The target is the probable chemoreceptor glutamine deamidase CheD from Desulfitobacterium hafniense.

Target sequence: MSNVISVGMADLKTTKAPNILMTAGLGSCIGICVHDPIQKVGGMAHIMLPTAGSAPGGNPAKYADTAMDLLVTEILRLGASKSRLRAKMAGGAQMFSFPGKPPVLKIGDRNAEQVIVELKRLGIPLLVSDVGGSFGRTIHFDVGTGDLKVRTINHGEKVI

Starting minibinder: FSEEVLRYLLKVREEEVEDVAFDIVFMYMLAQGSTFQSEEDDKLFDELHKELIKEYEEFKKANQ

Folding the sequences together gives this model.
């Protein structure tokens, strides 16, 4: 029997087939999903900010740069081969405009960009992404098949 | 929080409302200049998140 494992904000989980990883509340955040399609193990991180900078005691799953290192490390501990890892991601929307400082705008784009940088550094192909837009997303990632189901508030669903 | 935000949350599946509200408060605080580099930011975030959930529940009841 497969279980659906919830990945919270600034959190990271790994699992094996036939389990499903899910996360909701992907507004400006990115759900980055990685798996080994042969070993059928993988993981998901729900990252909120692009880089940790000089925040040394922080939660590594919160930032794209530190979360990617930890996610890959944990997937390899489940028996994956680094050369077989494949990635997909979703999120990075802007749902509302709030008055305030302009530099925080487009954080979703910055998050997506950083994940791409980290994947290139790690040598992991990004197979597909569903980023940007103005609606939040909920995703389900099947670590065995590699299917990423993306649902938006308008009830549209697609598998990528 | 504005009526726009509350009406958005009414469209969200009930089991996902807490996570969506989390992201909304996060974006709100980023727009106000928060860097999330202090315990004070974390505490304010928790307070605003709880307040948004409370406002959503009240708004939901009023719109049934």
């Amino acid at each position: 029997m497969s279980n659906v494992i919830s990945v919270g904000m600034a959190d990271l989980k790994t699992t094996k087939a036939p389990n499903i990883l899910m996360t909701a509340g992907l507004g400006s955040c990115i759900g980055i999903c990685v798996h080994d399609p042969i070993q059928k193990v993988g993981g998901m991180a729900h990252i909120m900010l692009p880089t940790a900078g000089s925040a040394p005691g922080g939660n590594p799953a919160k930032y794209a740069d530190t979360a990617m290192d930890l996610l890959v490390t944990e997937i390899l501990r489940l028996g994956a081969s680094k050369s077989r890892l494949r990635a997909k991601m979703a999120g990075g929307a802007q749902m509302f405009s709030f008055p305030g400082k302009p530099p925080v705008l487009k954080i979703g784009d910055r998050n997506a960009e950083q994940v791409i940088v980290e994947l290139k550094r790690l040598g992991i192909p990004l197979l597909v992404s569903d980023v940007g837009g103005s609606f939040g997303r909920t995703i389900h990632f099947d670590v065995g098949t590699g299917d990423l189901k993306v649902r938006t508030i308008n009830h549209g669903e697609k598998v990528i | 929080f504005s009526e726009e935000v509350l009406r958005y949350l009414l469209k969200v599946r009930e089991e996902e409302v807490e996570d969506v509200a989390f992201d909304i408060v996060f974006m709100y605080m980023l727009a106000q200049g928060s860097t999330f580099q202090s315990e004070e930011d974390d505490k304010l975030f928790d307070e605003l998140h709880k307040e948004l959930i409370k406002e959503y529940e009240e708004f939901k009841k009023a719109n049934q």

All structures and outcomes here are computed predictions, with no binding measurements behind them.

We begin with A31S, in the binder's second helix, where alanine rests against target F98 and shares a backbone hydrogen bond with K101. With this mutation applied, predicted binding should stay about the same, so the starting sequence remains our working design. Serine loses the F98 contact but keeps the bond, which needs no particular side chain.

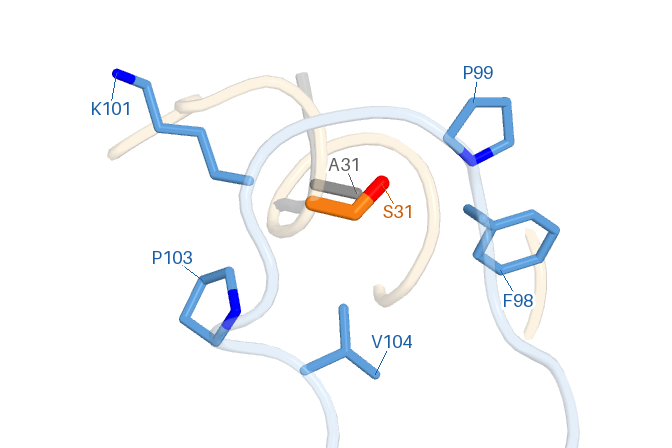
A31S near target F98 and K101, with the old side chain gray, the new one orange and target residues blue. These views use one predicted model apiece and draw its polar contacts as dashes; the description keeps to bonds found in a majority of the models.

Round two combines R13E, F26H, M27E and A31S. The binder's loop residue R13 sits beside the target's similarly positive R151. In the second helix, F26 touches target M48 and L49, M27 touches target S28, F98 and I107, and A31 meets target F98. Should these be adopted, we expect the target to be held about as tightly, so we leave them. Binder H26 and E27 hydrogen-bond to the target backbone at M48 and M95, respectively. The contacts do not explain why no gain follows.

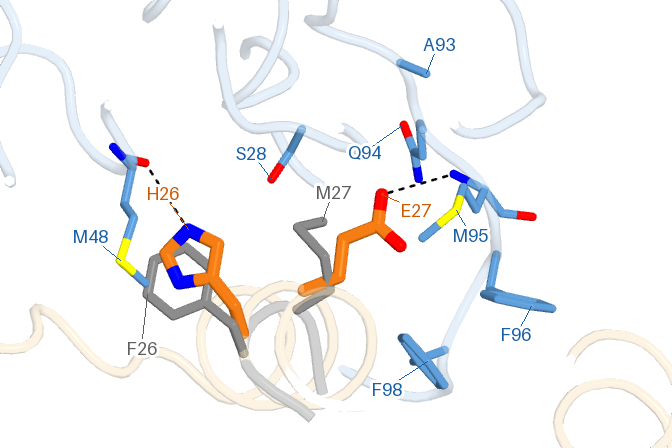
M27E and F26H beside target M48, Q94 and M95.

Round three pairs M27E and A31S with D19A and D23G in the same helix. Binder D19 touches target A24, while D23 touches target G27 and bonds to the S28 backbone. Modelled in complex, this variant seems a stronger binder and becomes the working design. Binder A19 still meets target A24, G23 makes little contact, and E27 bonds to the backbone of target M95 and F96. Removing nearby negative charges may help the glutamate settle, though no mutation is isolated here.

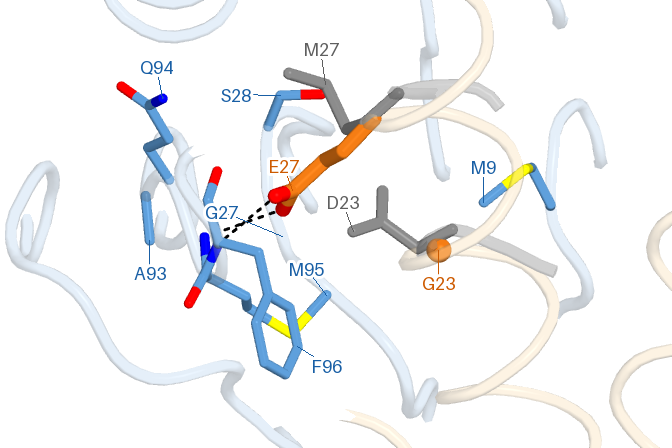
M27E and D23G with target S28, M95 and F96.

Round four tries F26H alone, replacing a ring that lies against target C29, M48 and L49. The predicted effect is improved engagement, and we carry it forward. Histidine touches target M9 and M48 and hydrogen-bonds to the M48 backbone. This site probably suits a ring that can both pack and bond.

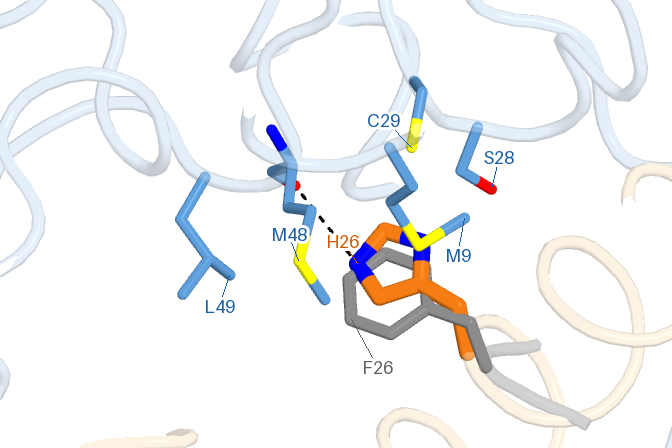
F26H among target M9, C29, M48 and L49.

Round five brings K11Q in the first helix, with E15S and F22K in the second. Binder K11 touches target I153, E15 has no steady partner, and F22 touches target M9. When these are applied, predicted binding should strengthen, so all three join the working design. The new residues have the same partners as the old, leaving the gain unexplained.

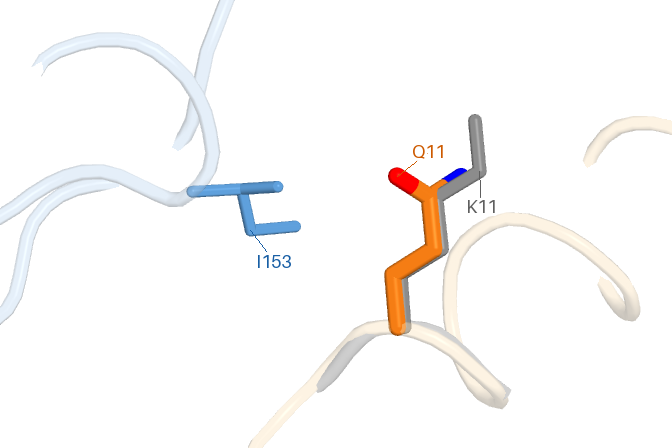
K11Q next to target I153.

Round six makes V20L in the second helix, where valine sits against target G25. Should it be adopted, the modelled hold on the target will be weaker, so valine stays. Leucine keeps that contact and also reaches target M95. Added contact need not mean a better fit, and the cause of the loss is unclear.

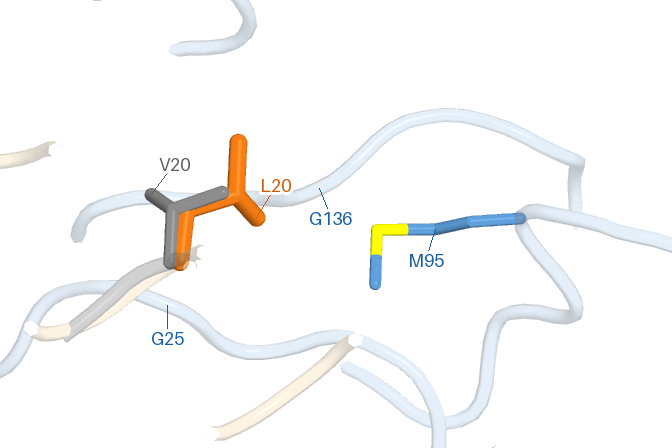
V20L near target G25 and M95.

Round seven combines Q11L, R13H and D42Y. Binder Q11 touches target I153, R13 adjoins target R151, and D42, in the third helix, forms a salt bridge with target K62. The modelled variant appears to bind more weakly and is set aside. Leucine shifts to target N154, histidine only grazes R151, and tyrosine packs and hydrogen-bonds with K62. Losing the charge pair may contribute.

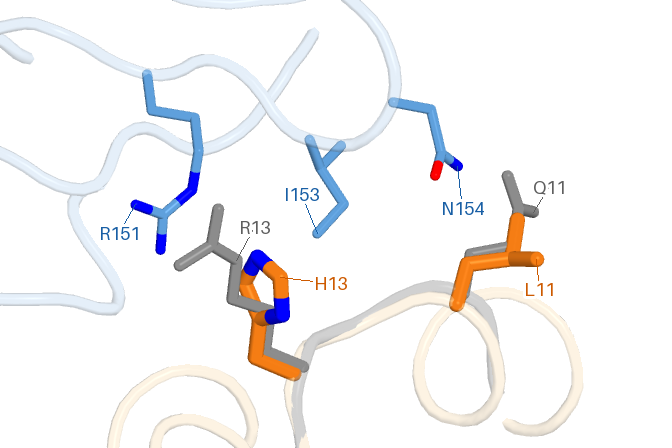
Q11L and R13H beside target R151, I153 and N154.

Round eight is I24V, trimming a second-helix residue that touches target M95 and F96. Computed engagement is comparable to that of the working design, which keeps isoleucine. Valine retains only F96, suggesting that reaching M95 from here matters little.

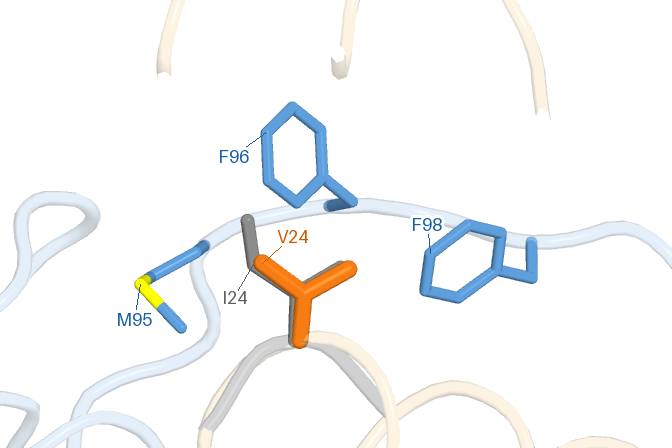
I24V with target M95 and F96.

Round nine introduces V5I, V20Y, H26W and L30Y. In the first helix, V5 touches target F96 and F98. In the second, V20 meets target G25, H26 bonds to target M48, and L30 meets target I107. With these applied, predicted binding should persist much as before, and none is kept. Binder Y20 gains hydrogen bonds to target R137 and T138, but the bond to M48 and the salt bridge to K62 disappear. Gains and losses may cancel.

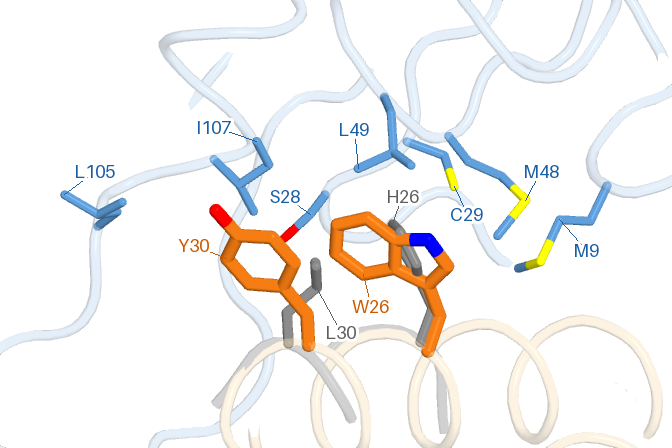
H26W and L30Y among target M48, L49 and I107.

Round ten tries V5F, R13E, K22W and Q37Y. The first three positions touch the target at F96 and F98, at R151, and at M9, respectively, while binder loop residue Q37 skims target A52. Should we adopt the set, we expect a looser hold, so we pass. Tyrosine bonds to the target's T51 backbone and lies against A52, A55 and Y63. Elsewhere, binder Q11 loses target I153 and Q32 loses its bond to target P99, which may outweigh the additions.

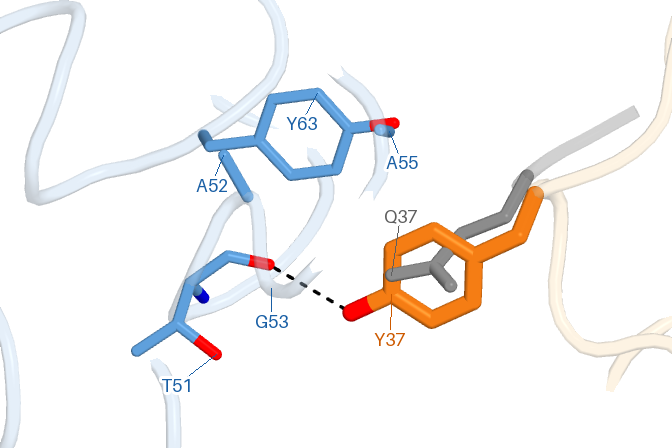
Q37Y near target T51, A52, A55 and Y63.

Round eleven combines V5P, R13P and Q32R. Binder V5 and R13 have those same partners, and Q32, in the second helix, bonds to the target's P99 backbone. In the modelled complex, this variant seems no different as a binder, and the working design stands. Binder P5 preserves the packing, while P13 and R32 make little contact, so the interactions they replace may be dispensable in this combination.

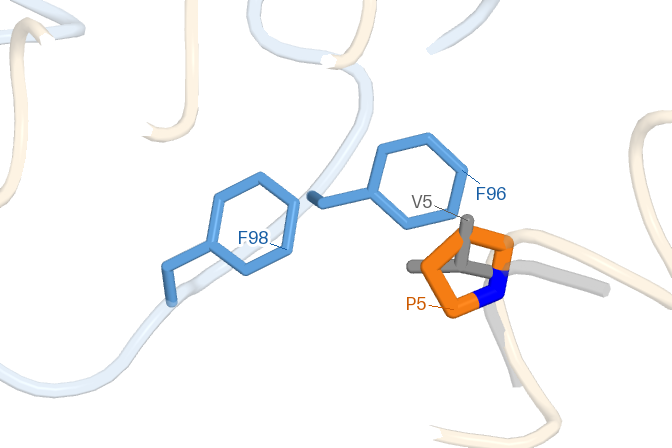
V5P beside target F96 and F98.

Round twelve makes F36L in a binder loop. Phenylalanine touches target M48, L49 and K62, and its backbone bonds to K62 and Y63. The computed effect is better engagement, so leucine enters the working design. It keeps only the bond to K62, but binder H26 and E27 now engage target S28, and Q37 meets target Y63. A smaller side chain may let its neighbours seat better.

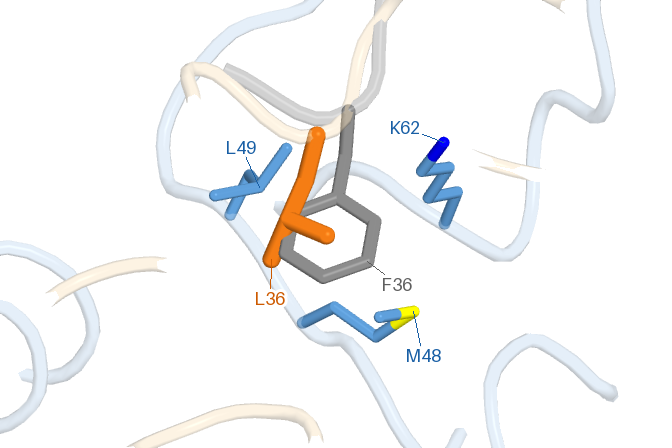
F36L with target M48, L49 and K62.

Round thirteen brings V12A, E27Q, Q32R and Q37R. Binder loop residue V12 grazes target I153, and E27 bonds to the target backbone at S28, M95 and F96. Binder Q32 and Q37 bond to target P99 and A52, respectively. When these mutations are applied, predicted binding should weaken, so we discard them. Alanine still grazes I153 and both arginines keep those bonds. Binder Q27 gains a backbone bond to target A93 but loses those to S28 and F96. Those backbone groups may prefer a charged acceptor, though the other mutations could contribute.

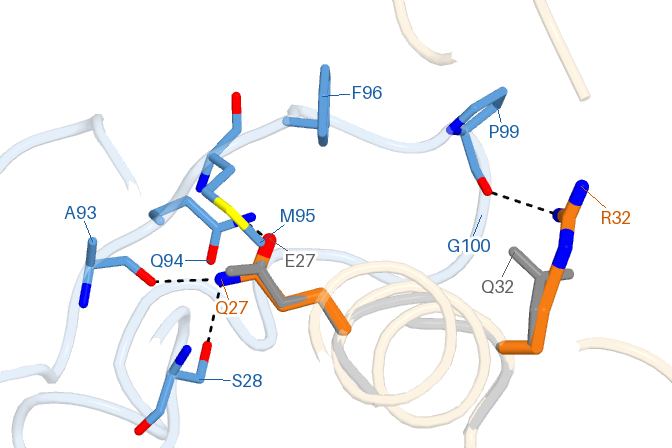
E27Q and Q32R near target S28, M95, F96 and P99.

Round fourteen combines Q11I, H26W and Q37F. The old residues respectively touch target I153, bond to M48 and bond to A52. Should these be adopted, the target is predicted to be held far more weakly, and we keep none. Isoleucine retains I153 and tryptophan the M48 bond, while phenylalanine moves to target M48 and K62. Binder E27 loses a bond to target S28, and L36 its bond to target K62. The large rings may crowd each other, since H26W brought no net loss in different company.

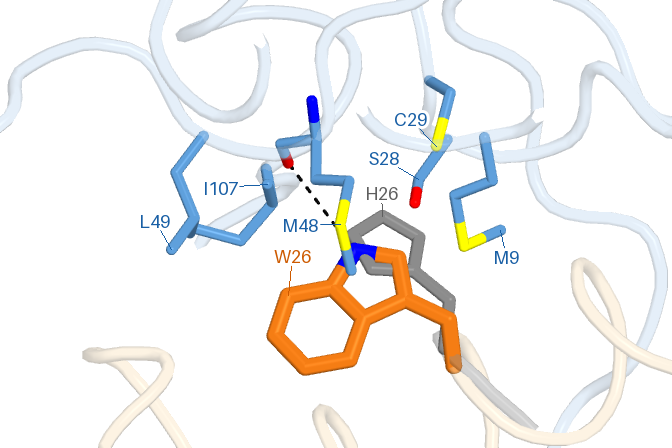
H26W among target S28, M48 and L49.

Round fifteen tests E27Y alone, replacing the glutamate bonded to target S28, M95 and F96. The modelled variant looks like a weaker binder, so glutamate stays. Tyrosine bonds to target Q94 and touches F98, P103 and I107, which apparently cannot make up for the lost backbone bonds.

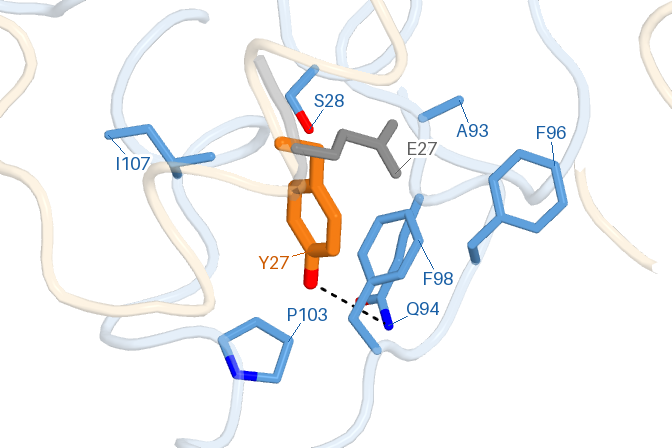
E27Y beside target Q94, F98, P103 and I107.

Round sixteen is V5L, where valine rests on target F96 and F98. Predicted engagement is comparable, and the working design is unchanged. Leucine touches both rings too, suggesting that valine already supplies enough packing.

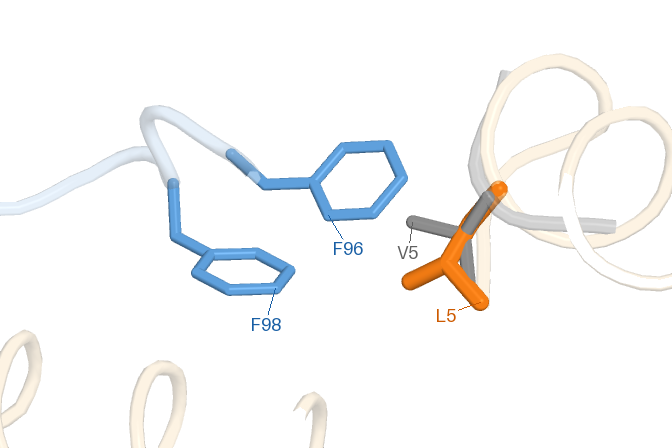
V5L next to target F96 and F98.

The best design overall comes from round twelve and is predicted to bind far better than the start. It carries K11Q, E15S, D19A, F22K, D23G, F26H, M27E, A31S and F36L.

Final sequence: FSEEVLRYLLQVRESEVEAVAKGIVHEYMLSQGSTLQSEEDDKLFDELHKELIKEYEEFKKANQ

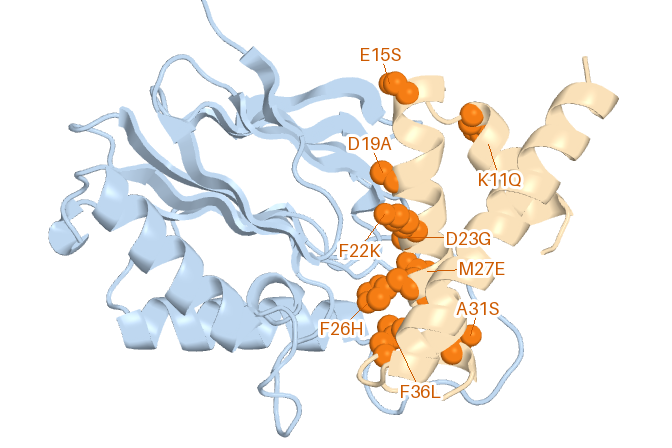
The final complex, with the target pale blue, the binder pale orange and the changed side chains as orange spheres.

So what does CheD want from a binder? The predictions favor polar side chains that reach its backbone: histidine at binder position 26 for target M48, and glutamate at 27 for target S28, M95 and F96, accompanied by small, neutral residues at 19 and 23. Around them, binder V5, Y8, I24 and Y28 cover the target's hydrophobic M95, F96 and F98, while binder E16 and D42 pair with target R151 and K62. Leucine is favored over phenylalanine at 36, and position 5 tolerates several aliphatic residues.

The predictions argue against leucine at 20 and tyrosine at 27. Less certainly, because these came with other mutations, they also discourage glutamine at 27, bulkier residues at 37 and removing the acid at 42.